Side-chain edits in a nanobody against a RidA family protein

The target was a RidA family protein from Vibrionaceae, and the site lay mostly on its loops.

Target sequence: MIKTISPMGRYSKAKIVNGTVYLCGQFSTDLTLDVKGQSDNTFAQVDALLAECGVDKSKILSIMVHLNDIANDYAAFNEAYDAWIAGDEAPVRTCVEAKMFSEQCLVELTIIATQE

Starting nanobody: EVQLVESGGGLVQPGGSLRLSCAASGVTSSTNSMGWFRQAPGKGREFVATHRIKDGVARTNYADSVKGRFTISRDNAGNSVYLQMNSLRAEDTAVYYCLFQRLGVPDPEDIRLYWGQGTQVTVSS

Co-folded model of the target and the binder:
């Protein structure tokens, strides 16, 4: 049975099926921030949505990281990411450059987690 | 419908000071972020500072390159943002852009950013 978290019309914030949690794309609610600020905000959004799904970041299996400007932002993103993931076993990860819906969206995460 | 007008740019000597202003019209929400980005010739836009008001609480963030030299603030009504720039350096030469974002939008797909036309700051002897 598929469970839906917060349907928004065009998309759902999360889907849960067979013990697996799928999140919609996660990005900062404040795009006026630099990459560190958008990263921290994005991680807070992830934390909140995972909690709505009954899990936490220790249950993340996979993260696809999309950066608007990987050449200039990779190091600063990783510093924030490392601080956020500290204390947990790191998920599998891909980090790529992509154009998001806005030129000011610096970070977007695609996340799969488990209920285990 | 949100419109931003920057002012206060100009020519200033190294070590000097300048104060930028950005007036917003069409603002309907008291929960928003306003800030400054800058663009030097041949470079991309660079974050300078942001001032967030959420539920009456203000929070500021600065680029490392301007911390201790620049101060961002708002007027009492919250519709104008200011950037006090002290100890200016040649590297601060750029077009400075004001930006605005409404916060608390229920659907992230409805997020919109508004930009001003820019004001030139030139730091030169």
């Amino acid at each position: 049975m598929i469970k839906t978290i917060s349907p928004m019309g065009r998309y759902s914030k999360a889907k849960i099926v067979n013990g697996t949690v799928y999140l919609c794309g996660q990005f900062s609610t404040d795009l006026t921030l630099d990459v560190k600020g958008q990263s921290d905000n994005t991680f807070a959004q992830v934390d909140a949505l995972l909690a709505e799904c009954g899990v936490d970041k220790s249950k993340i299996l996979s993260i696809m990281v999309h950066l608007n400007d990987i050449a200039n932002d990779y190091a600063a993103f990783n510093e924030a990411y490392d601080a956020w993931i500290a204390g947990d076993e790191a998920p599998v990860r891909t980090c790529v450059e992509a154009k998001m819906f806005s030129e000011q969206c610096l970070v977007e995460l695609t996340i799969i987690a488990t209920q285990e | 419908e949100v419109q931003l007008v920057e002012s206060g740019g100009g020519l200033v000597q190294p070590g000097g000071s300048l104060r930028l202003s950005c007036a917003a019209s069409g603002v309907t929400s008291s929960t928003n972020s306003m800030g400054w980005f800058r663009q030097a010739p041949g470079k991309g836009r660079e974050f300078v500072a942001t001032h967030r008001i959420k539920d009456g609480v203000a929070r500021t963030n600065y680029a490392d390159s301007v911390k201790g030299r620049f101060t961002i603030s708002r007027d009492n009504a919250g519709n104008s943002v200011y950037l006090q720039m002290n100890s200016l350096r040649a590297e601060d030469t750029a077009v400075y852009y004001c930006l605005f974002q409404r916060l608390g939008v229920p659907d992230p797909e409805d997020i919109r950013l508004y930009w001003g036309q820019g004001t030139q700051v030139t730091v030169s002897s």

Numbering is sequential along each chain, not by an antibody scheme. The site included the target's loop from Gly25 to Asp34, residues around Tyr11, and a stretch from Phe101 to Glu108. All structures and binding effects were computed, not measured, and may be mistaken. Each variant was built on the best design so far, the parent.

The first variant changed arginine 52 to serine in CDR2, and leucine 99 to valine and proline 108 to arginine in CDR3. The old residues respectively grazed target Asp30 and lay against Thr32 and Phe27. With these edits in, predicted affinity rose, and all were kept. Ser52 hydrogen-bonded to target Asp30, while Arg108 lay against target Tyr11 and Phe27, bonded to the Gly25 backbone and formed a salt bridge with target Glu108. That charge pairing plausibly helped, though it was not isolated.

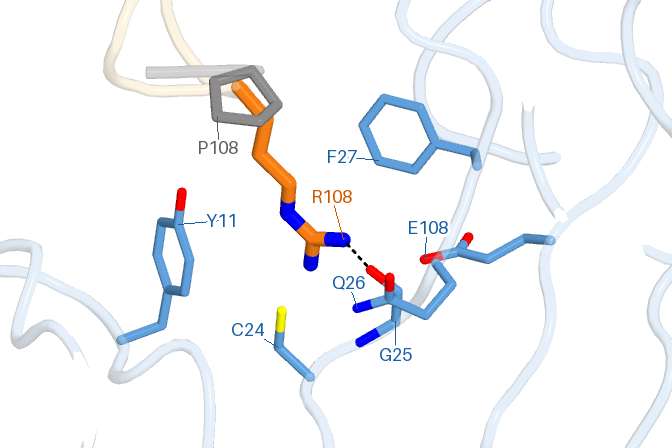
Proline 108 to arginine near target Tyr11, Phe27 and Glu108, with the old side chain gray, the new orange and target residues blue. In every panel, a dashed line is a polar contact in that particular model; only those that persist from model to model count as bonds in the text.

Next came valine 99 to glutamate, glutamate 109 to proline and leucine 113 to glutamine. Val99 had touched target Thr32, Glu109 had paired with target Arg10, and Leu113 had covered target Leu31 and Gln104. The computed result was much weaker binding. No reliable pose emerged, but losing a salt bridge and nonpolar surface together could explain it.

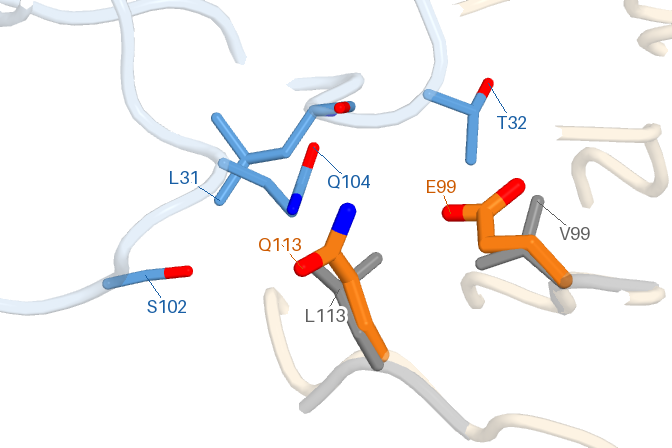
Leucine 113 to glutamine and valine 99 to glutamate, overlaid on the parent's pose near target Leu31, Thr32 and Gln104.

Threonine 50 to isoleucine, valine 99 to alanine and arginine 108 to leucine altered the binder's contacts with target Thr32 and Glu108. This variant was predicted to perform far worse than the parent. Ile50 could not hydrogen-bond to target Thr32, Ala99 fell short of it, and Leu108 kept its aromatic neighbours without the salt bridge. Packing apparently could not replace the polar bonds.

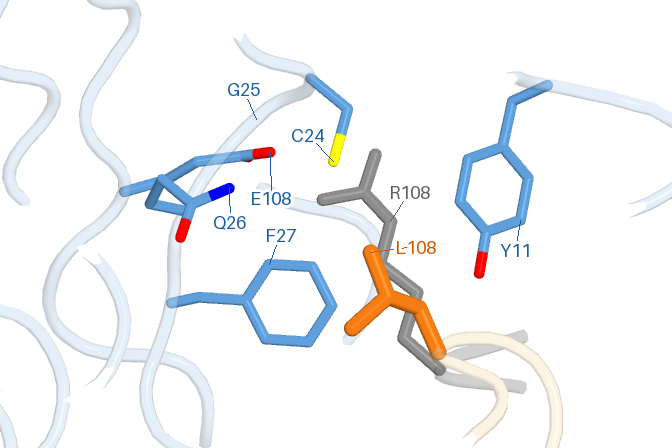
Arginine 108 to leucine near target Tyr11, Phe27 and Glu108.

Serine 52 to tyrosine, aspartate 107 to tryptophan and glutamate 109 to tyrosine replaced the polar partners of target Asp30, Tyr11 and Arg10. Owing to these edits, the modelled complex weakened greatly. Its geometry was uncertain, so crowding by the rings was only a guess.

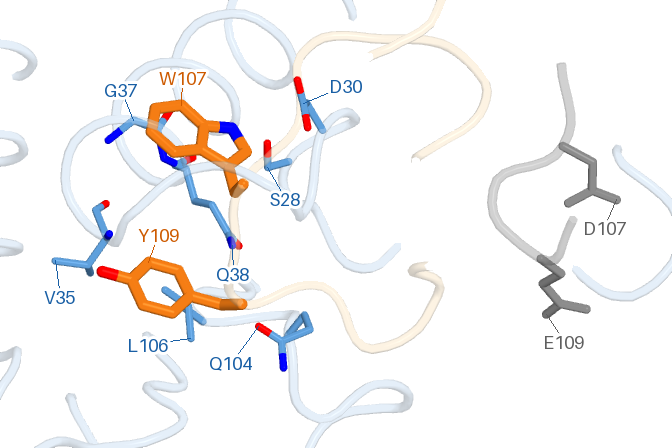
Glutamate 109 to tyrosine and aspartate 107 to tryptophan, overlaid on the parent's pose, with target Ser28, Asp30, Gln38 and Gln104.

Glycine 56 to aspartate changed a CDR2 residue with no steady target contact. When it went in, predicted affinity held about level. The aspartate found no partner either, and the parent stayed.

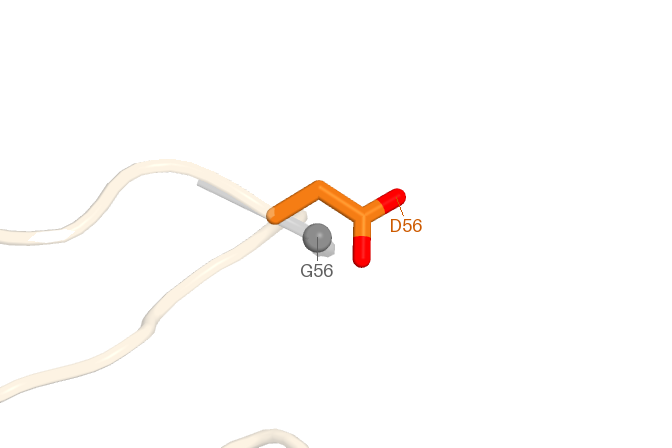
Glycine 56 to aspartate, with no target residue close enough to draw.

Leucine 103 to aspartate changed a CDR3 residue resting on target Asp30. The calculation gave far weaker binding. Asp103 only brushed target Thr29, probably because Asp30 repelled a second carboxylate and the leucine's packing was gone.

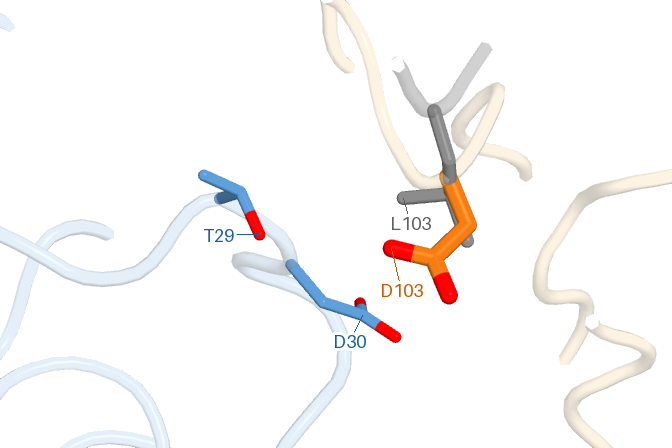
Leucine 103 to aspartate near target Thr29 and Asp30.

Glycine 56 to aspartate returned with arginine 102 to glutamate and proline 106 to glutamate. Only the proline had reached the target, grazing Met8. This variant outperformed the parent in the prediction and replaced it. Glu106 only skimmed target Met8 and Tyr11, while the binder's Ile111 settled against target Phe27 and Phe101. The edited residues' contacts did not explain the gain; overall charge or CDR3 shape may have mattered.

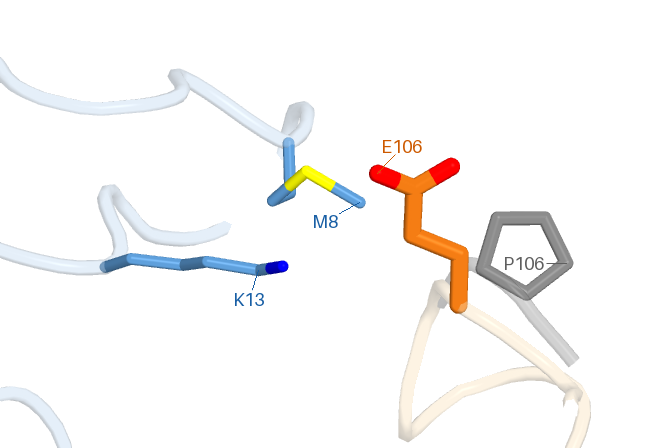
Proline 106 to glutamate near target Met8 and Lys13.

Serine 52 to glycine, arginine 108 to serine and isoleucine 111 to threonine followed, at residues contacting target Asp30, Glu108 and Phe27, respectively. With these edits the predicted complex weakened sharply. It had no dependable pose; the smaller side chains presumably gave up both bonds and aromatic packing.

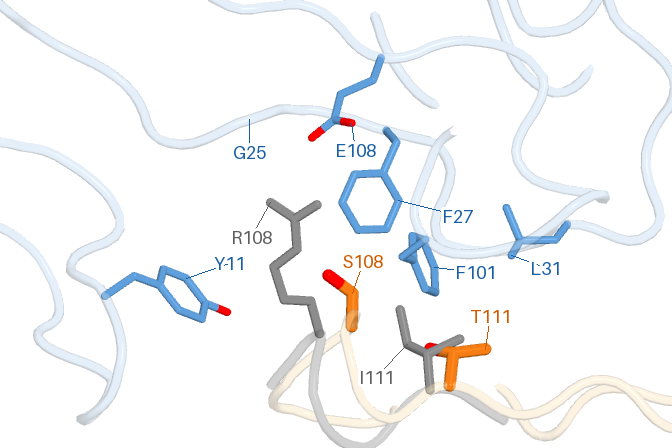
Arginine 108 to serine and isoleucine 111 to threonine near target Phe27, Phe101 and Glu108.

Another variant combined threonine 50 to asparagine, glutamine 101 to phenylalanine and arginine 108 to leucine. Gln101 had bonded to the target backbone at Thr29 and Leu31, and the others to target Thr32 and Glu108. Once these were in, predicted affinity fell steeply. Asn50 added a hydrogen bond to target Asp30, but Phe101 and Leu108 of the binder offered only packing. The lost backbone bonds and salt bridge likely outweighed the addition.

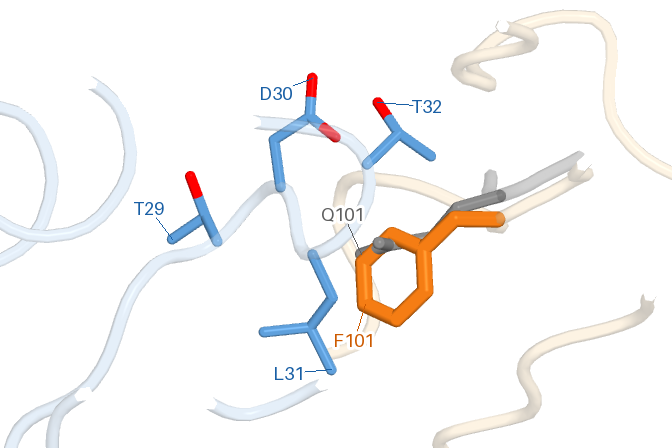
Glutamine 101 to phenylalanine beside target Thr29 through Thr32.

Leucine 103 to asparagine, aspartate 107 to glutamate and arginine 108 to isoleucine changed the partners of target Asp30, Tyr11 and Glu108. Computed binding was much weaker. Asn103 and Glu107 made only glancing contact, and Ile108 met target Phe27 and Phe101 without a salt bridge. Keeping the charge at binder position 107 did not preserve its hydrogen bond here.

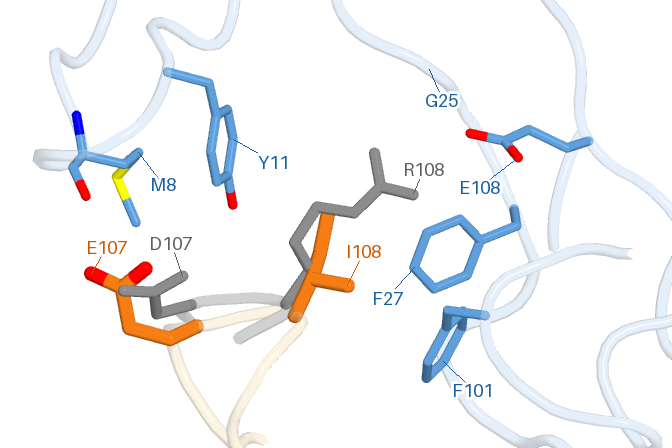
Arginine 108 to isoleucine and aspartate 107 to glutamate near target Met8, Tyr11, Phe27 and Glu108.

Serine 33 to alanine changed a CDR1 residue that bonded to target Asp30 and touched Thr32. The variant was predicted to perform on par with the parent and was not kept. Ala33 still touched target Thr32, suggesting that the hydroxyl was dispensable.

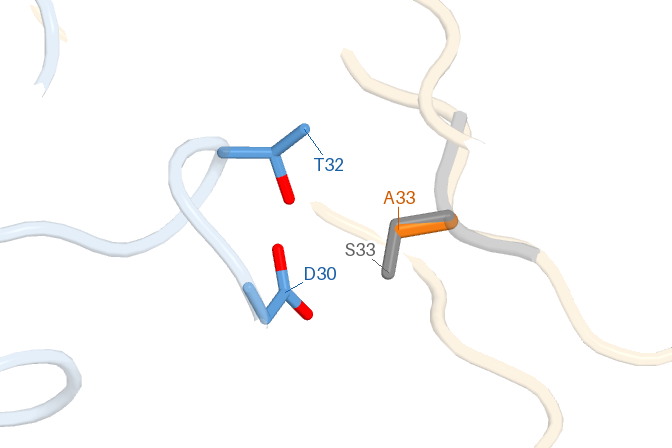
Serine 33 to alanine near target Asp30 and Thr32.

Aspartate 107 to tryptophan was then tried alone, where the aspartate lay against target Met8 and bonded to Tyr11. Owing to this edit, the modelled complex became far weaker. The binder could not be placed reliably, perhaps because the bulky indole did not fit where a short hydrogen-bond acceptor had.

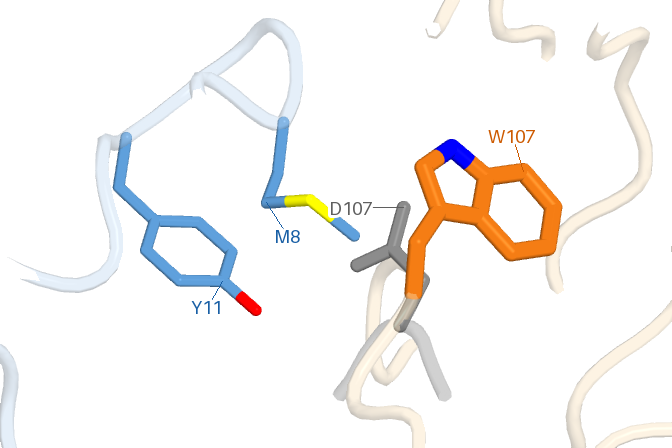
Aspartate 107 to tryptophan near target Met8 and Tyr11.

Serine 33 to glycine revisited the contact with target Asp30 and Thr32. When glycine went in, predicted affinity fell. Gly33 scarcely reached target Thr32. Since alanine was tolerated, the beta carbon probably mattered, through packing or by restraining the backbone.

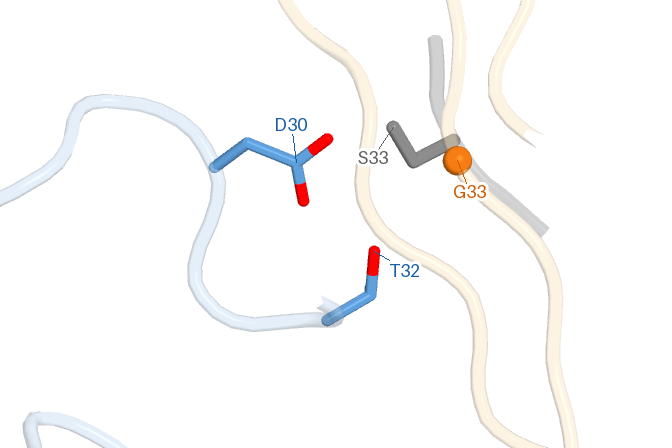
Serine 33 to glycine near target Asp30 and Thr32.

Serine 33 to histidine, serine 52 to aspartate and valine 99 to methionine all changed neighbours of target Asp30 or Thr32. Binding was computed to be far weaker. His33 and Met99 kept contact, but Asp52 disengaged, and framework Phe47 left target Leu33 and Asp34. Added bulk and repulsion from target Asp30 may have shifted the fit.

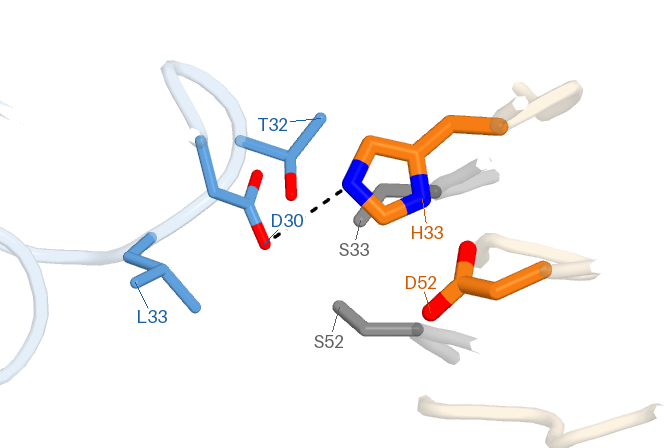
Serine 33 to histidine and serine 52 to aspartate near target Asp30, Thr32 and Leu33.

Valine 99 to leucine restored the starting residue opposite target Thr32. This variant did better than the parent in the prediction and was carried forward. Leu99 reached target Gln104 as well as Thr32, probably filling the space more fully. The first variant may therefore have improved despite its valine.

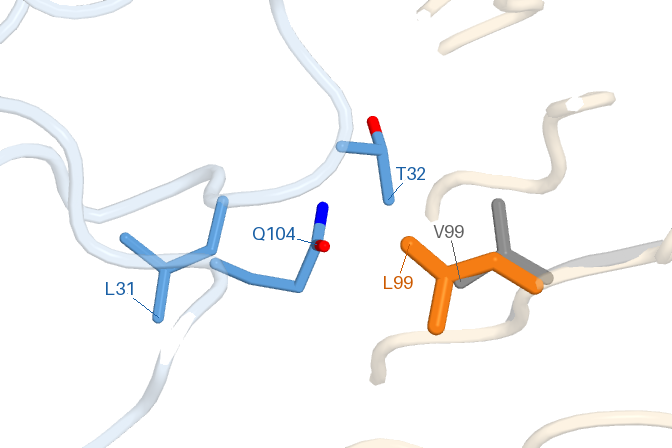
Valine 99 to leucine near target Leu31, Thr32 and Gln104.

Serine 33 to arginine, glutamate 106 to glutamine and arginine 108 to serine changed a partner of target Asp30, a light contact near Met8 and the bridge to Glu108. Together they greatly weakened the predicted complex. No trustworthy pose remained, leaving crowding by Arg33 and the missing bridge as possible causes.

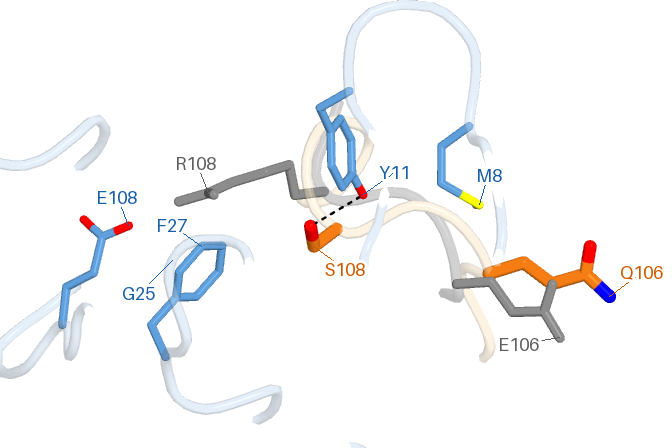
Arginine 108 to serine and glutamate 106 to glutamine near target Met8, Tyr11 and Glu108.

Serine 52 to isoleucine and leucine 103 to threonine, both at target Asp30, came with isoleucine 111 to phenylalanine, at target Phe27. With these in the binder, predicted affinity dropped. Phe111 spread over target Phe27, Thr29 and Phe101, but Ile52 could not bond to target Asp30, and Arg108 lost its backbone bond to target Tyr11. Broader packing seemingly did not compensate.

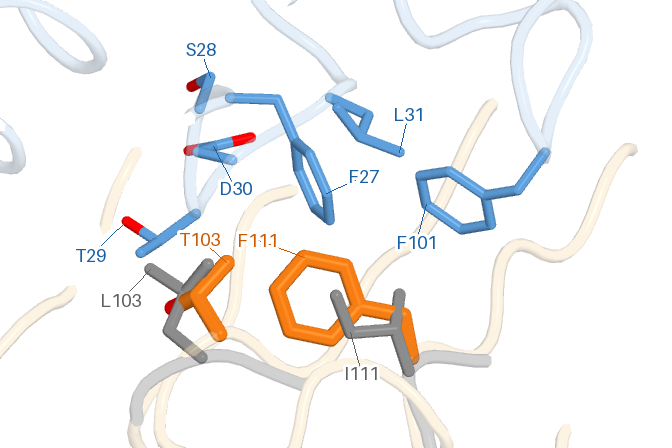
Isoleucine 111 to phenylalanine and leucine 103 to threonine near target Phe27, Asp30 and Phe101.

Leucine 99 to isoleucine, aspartate 107 to valine and leucine 113 to tyrosine changed the leucines against target Gln104 and a partner of Tyr11. The computation gave much weaker binding. Ile99 lost target Gln104, Tyr113 added target Thr32, and Val107 moved to target Phe27, Thr29 and Phe101. Losing the hydrogen bonds to target Tyr11 plausibly contributed.

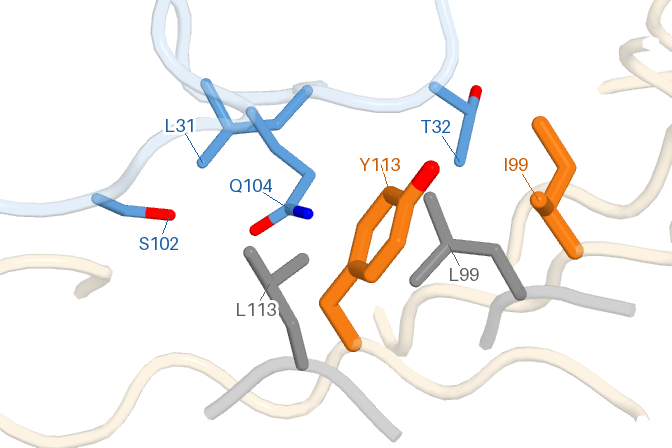
Leucine 113 to tyrosine and leucine 99 to isoleucine near target Leu31, Thr32 and Gln104.

The best design was the variant that restored Leu99, predicted to bind far better than the start. It carried Ser52, Asp56, Glu102, Glu106 and Arg108.

Final sequence: EVQLVESGGGLVQPGGSLRLSCAASGVTSSTNSMGWFRQAPGKGREFVATHSIKDDVARTNYADSVKGRFTISRDNAGNSVYLQMNSLRAEDTAVYYCLFQELGVEDREDIRLYWGQGTQVTVSS

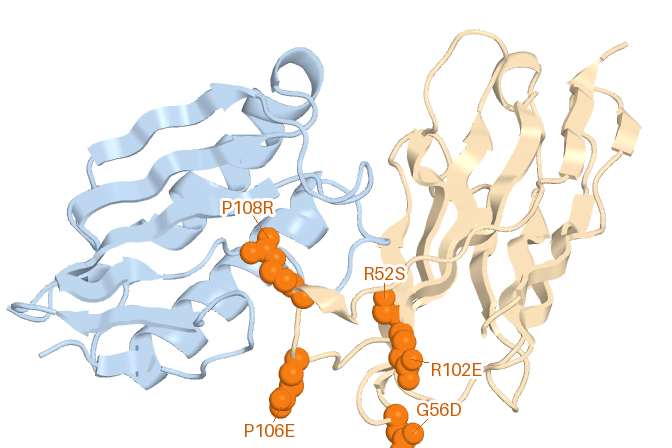
The final complex, target pale blue and binder pale orange, with side chains that differ from the start as orange spheres.

The predictions favored a binder that held the target's Thr29 to Asp34 stretch with small residues at 33, 50 and 52 and backbone hydrogen bonds from Gln101. Serine or alanine served at 33, and leucine beat valine at 99. The binder's Leu103 and Leu113, with framework Phe37, Phe47 and Trp115, supplied the surrounding packing. In CDR3, the favored arrangement put Asp107 at target Tyr11, Arg108 across to target Glu108, Glu109 at target Arg10 and Ile111 on target Phe27.

Single edits argued against glycine at binder position 33, aspartate at 103 and tryptophan at 107. Combined edits, less decisively, argued against replacing Arg108, placing bulk or negative charge beside target Asp30, and trading polar bonds for extra hydrophobic contact.